# Mutating a minibinder against threonine--tRNA ligase

The target is threonine--tRNA ligase from Eumetazoa.

Target sequence: MIHRAILGSVERMLAILAENYAGKWPFWLSPFQVMVIPTGASTEDYAKEVQRIIHEHGFMVDVDTDQGTTFSKKIRKAQLAQYNFILVVGDREKQNSTVNIRTRDSKQHGERSLTELVSRLSELCESRVRNAEEVF

Starting binder sequence: QSFFELKKEFYEILAILVDELLKMGDKEVALIFYRIALNLYKQAKFDYKKNKDDKEFRKKIKIFLKSKKKNLKILKKKLNQ

The two are predicted to dock like this:
């Protein structure tokens, strides 16, 4: 049991936000900010490099190189887990140092350089916008 | 800088919540709150690197980073049990 005097109204607010968001956390606070998914084995090293760069910029980022699941299943799993941004990297993206961007509402935002993405994510985080995916 | 103080307060509450949720057996929710706390720690770590010229701000961040690195390790260990 959590003591109200210890945590007060802020703790209660966080619990209410967790229930009301249904796991769809706003980007700046999200435990699942970015998921990187390679389209195949040839781009796994690039996916890990993208993950590393985003991690060094202070974001919660994961990469899915599970050999036991298809690309389509990886996308679906990341969407169900409510990652705010899903970055797809194929051979084109590896060659161009870019990522193909999807948001958790399944909208596709196209190809963007990794540098531009990191800059935009930093802006969204600092502004604490509730609807980062919508205003991306 | 005031945004850093807010994140610091959120971290403290989240760490307490993780501990309480683990006592209640709610490992899945505890993991979620742990990852949010870790997010705040990572943001502070990046802010430390980015603000090389602001000695007072870096000092505040460094104190937070030192204190919470150990706390995060303890919480992670509990989550893996």
């Amino acid at each position: 049991m959590i003591h109200r005097a210890i945590l007060g109204s802020v703790e209660r607010m966080l619990a209410i936000l967790a229930e009301n968001y249904a796991g769809k956390w706003p980007f700046w606070l999200s435990p699942f900010q970015v998921m990187v998914i390679p389209t195949g084995a040839s781009t796994e090293d690039y996916a890990k490099e993208v993950q590393r760069i985003i991690h060094e910029h202070g974001f919660m980022v994961d990469v899915d190189t599970d050999q036991g699941t298809t690309f389509s299943k990886k996308i679906r799993k990341a969407q169900l887990a409510q990652y705010n941004f899903i970055l797809v990297v194929g051979d084109r993206e590896k060659q161009n140092s870019t990522v193909n961007i999807r948001t958790r509402d399944s909208k596709q935002h196209g190809e963007r350089s990794l540098t531009e993405l990191v800059s935009r994510l930093s802006e969204l985080c600092e502004s604490r916008v509730r609807n980062a995916e919508e205003v991306f | 800088q005031s945004f850093f103080e807010l994140k610091k307060e959120f971290y403290e509450i989240l760490a307490i919540l993780v501990d309480e949720l683990l006592k209640m057996g709610d490992k899945e929710v505890a993991l979620i709150f742990y990852r949010i706390a870790l997010n705040l720690y990572k943001q502070a770590k990046f802010d430390y690197k980015k603000n090389k010229d602001d000695k007072e701000f870096r000092k505040k961040i460094k104190i937070f980073l030192k204190s919470k690195k150990k706390n995060l390790k303890i919480l992670k260990k509990k989550l893996n049990q």

Every structure and outcome here reflects how a prediction model sees the interface, not a laboratory measurement.

## Mutant 1: R35->T

What R35->T in the binder produces is much weaker predicted binding. On the binder's second helix, R35 forms a salt bridge with target D62, hydrogen-bonds to the backbone of target P31, and rests against target P31, F32 and M60. Threonine is short and uncharged, so it presumably cannot replace that network, although the model cannot place this mutant with confidence. The starting design remains the incumbent, the best design so far and the basis for the next mutant.

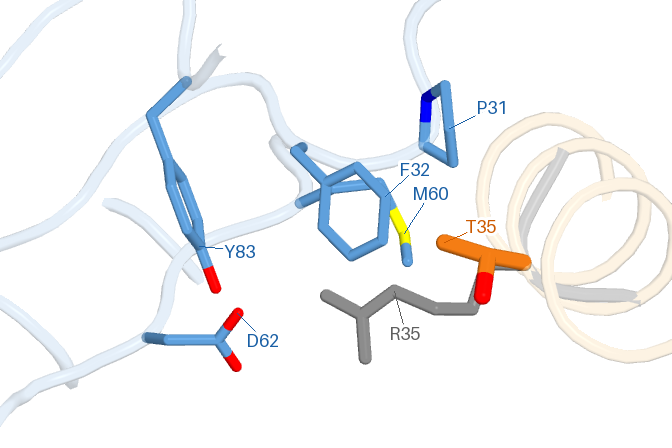
R35->T near target P31, F32, M60, D62 and Y83, with the mutant laid onto the earlier pose, the old side chain gray, the new one orange and target residues blue. Each close-up shows one of several predicted models, with close polar atoms joined by dashes; the discussion ignores those that don't recur across predictions.

## Mutant 2: F3->E and L17->Y

From what the model says, F3->E with L17->Y likely enhances binding a great deal. Both sit on the binder's first helix. F3 lies against target W28 and R128, whereas E3 pairs its negative charge with that arginine. L17 touches target L7 and E11, while Y17 has no consistent partner.

The binder also repositions: its F10 gains target L17 and its I32 gains target P31, while its K42 loses a hydrogen bond to target H55. The new salt bridge is a plausible contributor, but this comparison cannot divide the credit. Both mutations carry forward in the new incumbent.

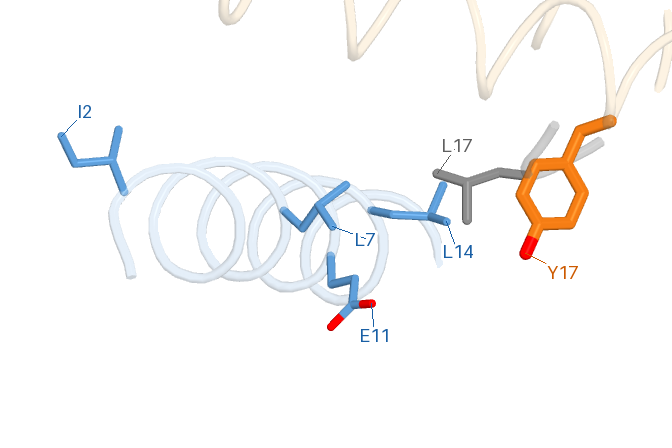
L17->Y, shown with target I2, L7, E11 and L14.

## Mutant 3: I13->E

Under I13->E, predicted affinity for the target goes up. This first-helix position trades contact with target V10 for contact with target M13, and binder Y17, a turn away, gains a hydrogen bond to target S9. Glutamate has a short hydrocarbon stem that can lie against methionine while its charged tip stays in water. No salt bridge appears, so the benefit may come from how the helix settles. This mutant becomes the incumbent.

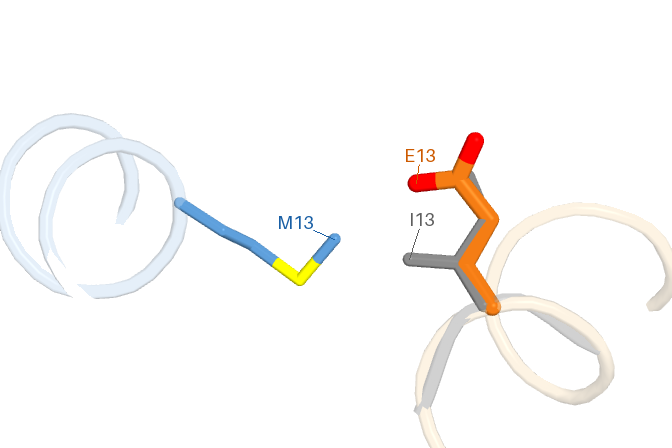
I13->E beside target M13, with the old binder laid onto the new pose.

## Mutant 4: E9->R and F46->Q

Against the incumbent, E9->R with F46->Q is predicted to bind far more weakly. Binder position 9, on the first helix, makes no lasting contact with either side chain. On the second helix, F46 leans on target C125 and E126, while Q46 only grazes target E126 and R128. The pose changes, breaking the bonds from binder E3 to target R128 and from binder Y17 to target S9. Losing the ring may be responsible, but the charge reversal could matter too. Neither mutation is kept.

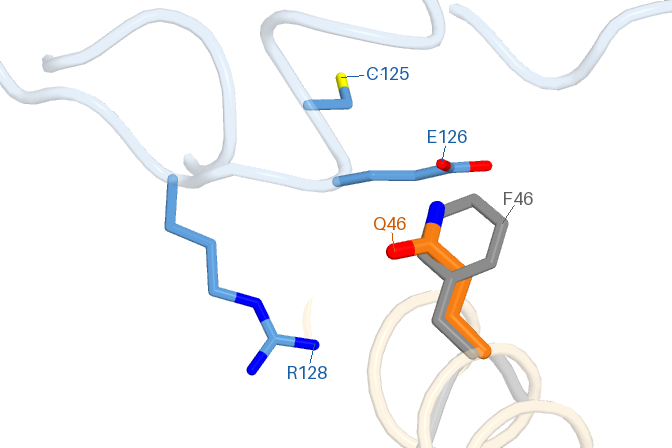
F46->Q near target C125, E126 and R128, with the old binder laid onto the new pose.

## Mutant 5: K42->Y

K42->Y in the binder greatly weakens modelled binding. The second-helix lysine only brushes target H57, G58, F59 and C125, whereas tyrosine settles against target H55, G58 and M60. However, the binder moves. Despite some gains elsewhere, its Y17 loses the bond to target S9, its I32 leaves target P31, and its N39 no longer rests on target L29. The ring seems to win local contact at the expense of the wider fit, and the incumbent stays.

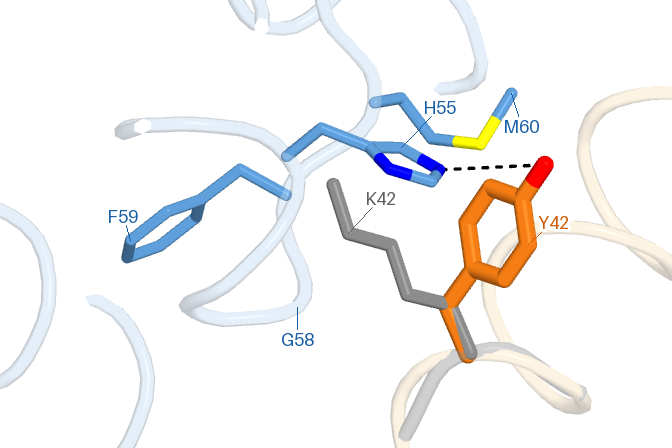
K42->Y with target H55, G58, F59 and M60, the old binder overlaid on the new pose.

## Mutant 6: F10->L

What F10->L does, basically, is reduce predicted binding. From the first helix, F10 reaches target M13 and L17, both nonpolar. Leucine holds neither, and binder Y17 also loses target M13. Being hydrophobic is apparently not enough here without the ring's reach or shape. F10 is retained.

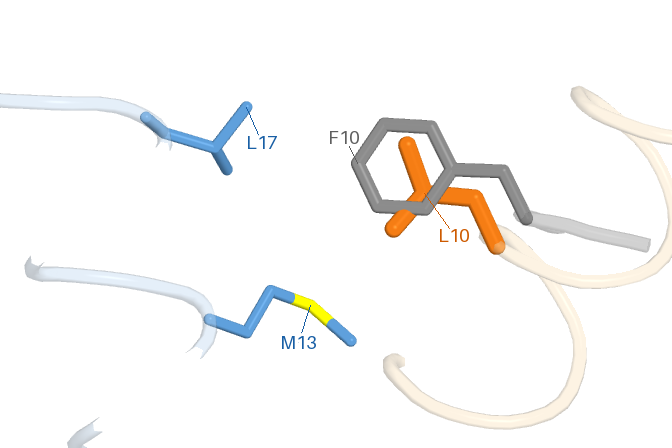
F10->L, shown with target M13 and L17.

## Mutant 7: F46->W

F46->W produces weaker computed binding to the target. The binder's phenylalanine contacts target C125 and E126, while tryptophan keeps only E126. The larger ring may simply fit this spot less well, which suggests that aromatic side chains are not interchangeable here. The incumbent is unchanged.

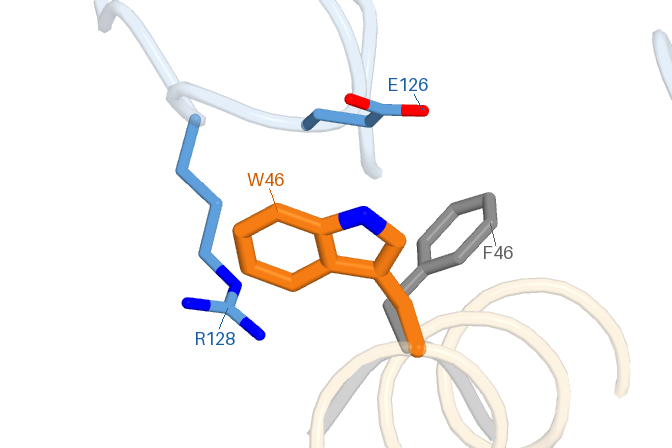
F46->W near target E126 and R128, with the old binder laid onto the new pose.

## Mutant 8: E20->L

According to the model, E20->L likely diminishes binding. E20, on the binder's first helix, lies against target I6. Leucine might seem a natural neighbor for isoleucine, yet it makes no stable contact with the target. Glutamate's slightly longer reach may matter, though the contacts alone do not establish that. E20 stays.

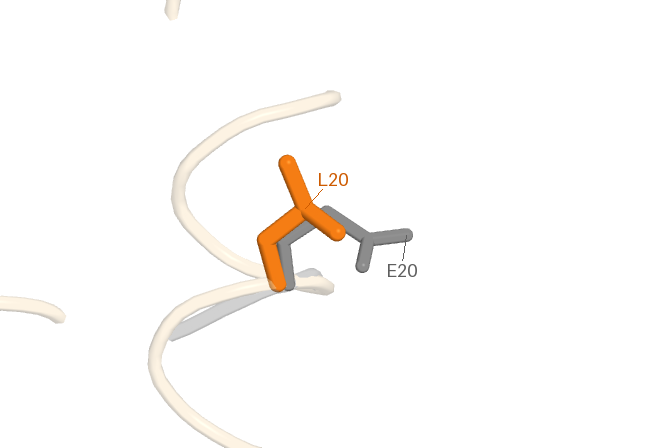
E20->L, with the old binder laid onto the new pose and no target residue close enough to draw.

## Mutant 9: Y17->K and D47->S

With Y17->K and D47->S, expected affinity goes down. In the incumbent, binder Y17 lies across target I6, V10 and M13 and hydrogen-bonds to target S9. Binder D47, on the second helix, forms a salt bridge with target R128. Neither replacement engages the target, and the binder shifts, rearranging contacts around its I32 and N39. Each mutation removes a plausible source of attraction, so neither can be singled out. Both are dropped.

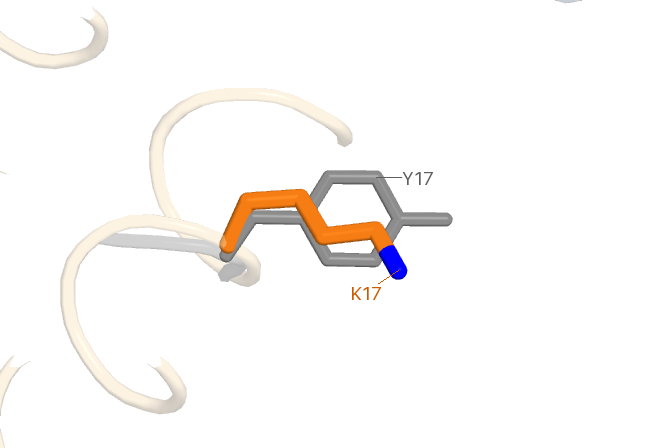
Y17->K, with the old binder overlaid on the new pose and no target residue within drawing range.

## Mutant 10: K49->R

Compared with the incumbent, K49->R is about equivalent in predicted binding. On the second helix, K49 hardly reaches target E126, whereas arginine forms a salt bridge with it. Elsewhere, binder F10 gains target V10, L14 and L29, but binder Y17 loses target S9, V10 and M13. These changes may cancel, which is a reason to look over the whole interface before valuing a new salt bridge. The mutation is not carried forward.

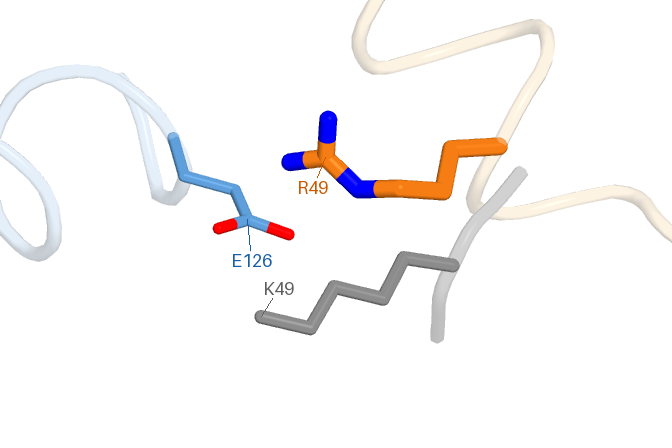
K49->R, shown with target E126.

## Mutant 11: L14->W

L14->W, on the binder's first helix, weakens predicted binding. Leucine touches target M13, and tryptophan keeps that contact while adding target L17. Meanwhile, binder Y17 loses its own contact with target M13. One reading is that the bulky ring crowds a patch already shared by binder F10, E13 and Y17. The incumbent keeps its leucine.

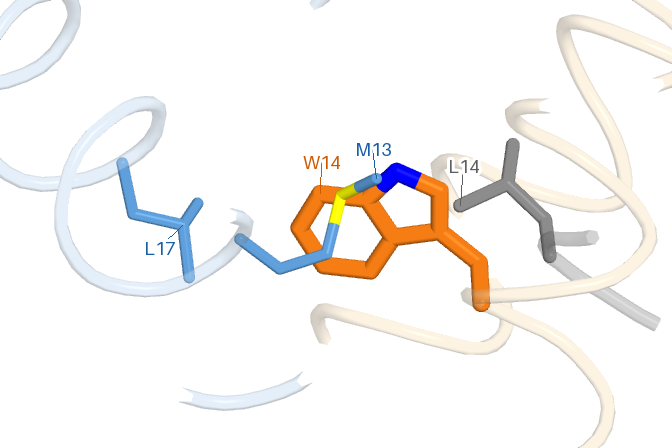
L14->W, shown with target M13 and L17.

## Mutant 12: Y17->L and K42->R

What Y17->L and K42->R do together is leave modelled binding roughly as it was. Back at its starting leucine, binder position 17 keeps only target V10. Binder R42, however, hydrogen-bonds to the backbone of target H57 and G58 and lies along target G58 and F59. Arginine's tip is well suited to donating such bonds. A gain here may offset a loss at position 17, or both effects may be small. Neither mutation is adopted.

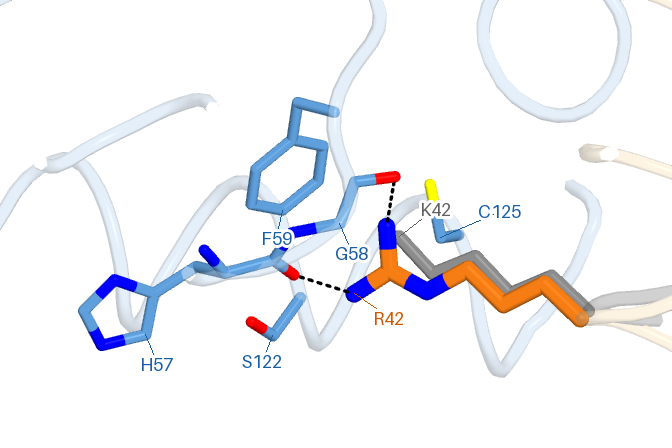
K42->R, shown with target H57, G58, F59, S122 and C125.

## Mutant 13: L21->T

The result of L21->T is essentially unaltered predicted binding. This first-helix leucine only skims target L7 and V10, while threonine sits against target V10, a contact its methyl group could support. The position seems to tolerate a smaller, more polar side chain without benefiting from it. The incumbent stands.

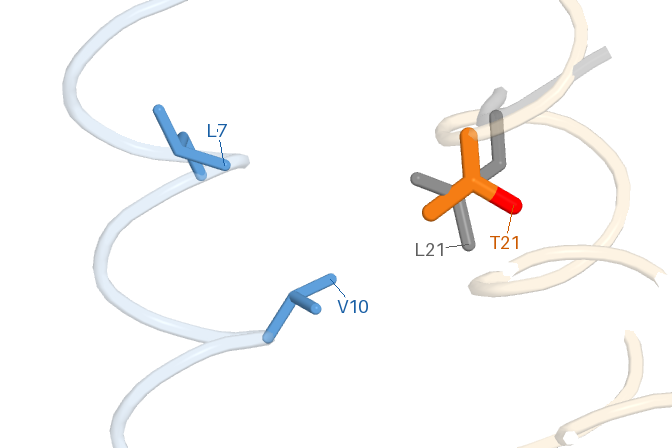
L21->T, shown with target L7 and V10.

## Mutant 14: F10->I and F46->Y

The model indicates that F10->I with F46->Y likely diminishes binding sharply. Binder I10 keeps target M13 but exchanges target L17 for V10. Binder Y46 gives up target C125 and E126 for a faint contact with target H57. The binder moves, and its Y17 loses target S9 and V10. Both positions have already proved sensitive to single mutations, so either change could contribute. Both phenylalanines remain.

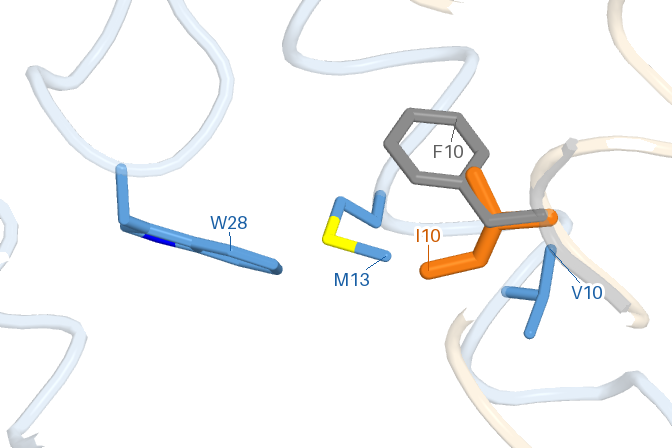
F10->I near target V10, M13 and W28, with the old binder laid onto the new pose.

## Mutant 15: E3->Y

Under E3->Y, computed affinity falls. Binder E3 forms a salt bridge with target R128, while the neutral tyrosine finds no steady partner. Because this mutation comes alone, it supports the idea that negative charge at position 3 is useful, though it does not show how much of mutant 2's gain comes from that charge. E3 is kept.

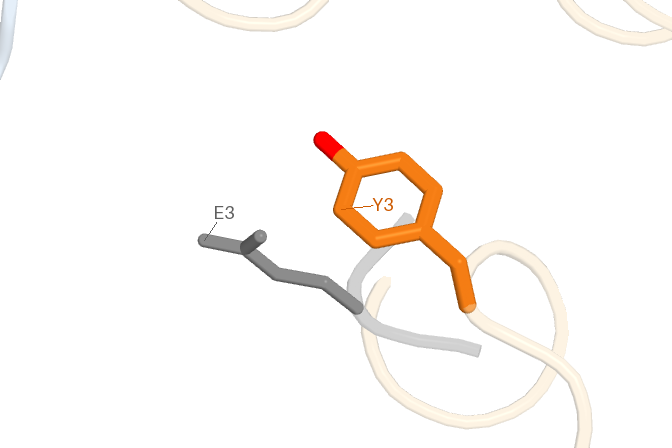
E3->Y, with the old binder laid onto the new pose and no target residue near enough to show.

## Mutant 16: F46->L and K50->M

Set against the incumbent, F46->L with K50->M is a weaker binder in the prediction. Binder L46 retains target E126 but loses target C125, as tryptophan does. A turn along the second helix, K50 hydrogen-bonds to the backbone of target E126 while sitting near the like-charged target R128. Methionine removes both the bond and the possible repulsion. That relief, plus a new contact from binder K42 to target G58, apparently fails to cover the losses. The mutations' effects cannot be separated, and neither is kept.

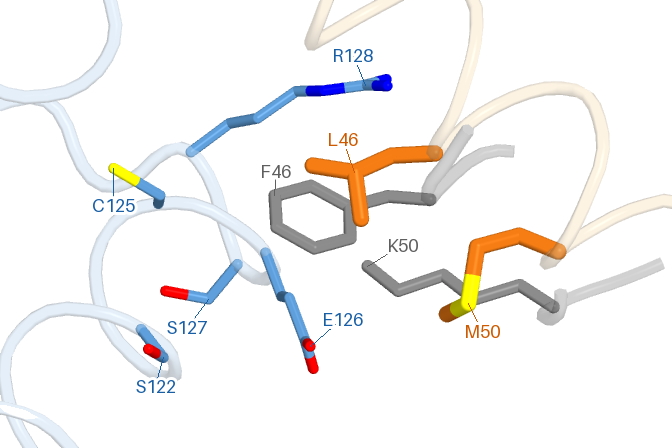
F46->L and K50->M, shown with target S122, C125, E126, S127 and R128.

## The overall best design

Mutant 3 is the overall best. It carries F3->E, I13->E and L17->Y, and is predicted to bind far better than the starting design, with a confidently modelled interface.

Final binder sequence: QSEFELKKEFYEELAIYVDELLKMGDKEVALIFYRIALNLYKQAKFDYKKNKDDKEFRKKIKIFLKSKKKNLKILKKKLNQ

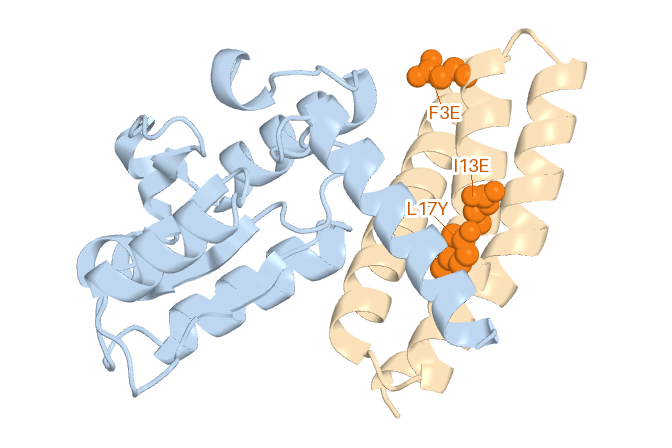
The whole final complex, with the target pale blue, the binder pale orange, and the side chains from F3->E, I13->E and L17->Y as orange spheres.

## What this target wants from a binder

Along the binder's first helix, the predictions favor a fitted cover for the largely nonpolar target surface of I6, V10, M13 and L17. That means phenylalanine at binder position 10, leucine over tryptophan at 14, and glutamates at 13 and 20 over the hydrophobic alternatives tried. Binder Y17 adds a hydrogen bond to target S9, although leucine does about as well when paired with K42->R.

On the second helix, they favor the long, positive R35, which reaches target D62 and the backbone of target P31. Nearby, binder I32, I36, L38 and L40 supply nonpolar contacts and binder N39 bonds to the target backbone, though none of these is tested by mutation. Phenylalanine is preferred at binder position 46, against target C125 and E126. Target R128 appears to want acidic partners, with direct support for binder E3 and less certain support for binder D47.

The predictions argue against shortening binder R35, replacing F10 or F46, removing the charge at position 3, or placing large rings at 14 or 42. The changes tried at binder positions 21 and 49 make little difference. Above all, the predictions favor keeping both helices seated together, since an added local contact can cost others across the interface.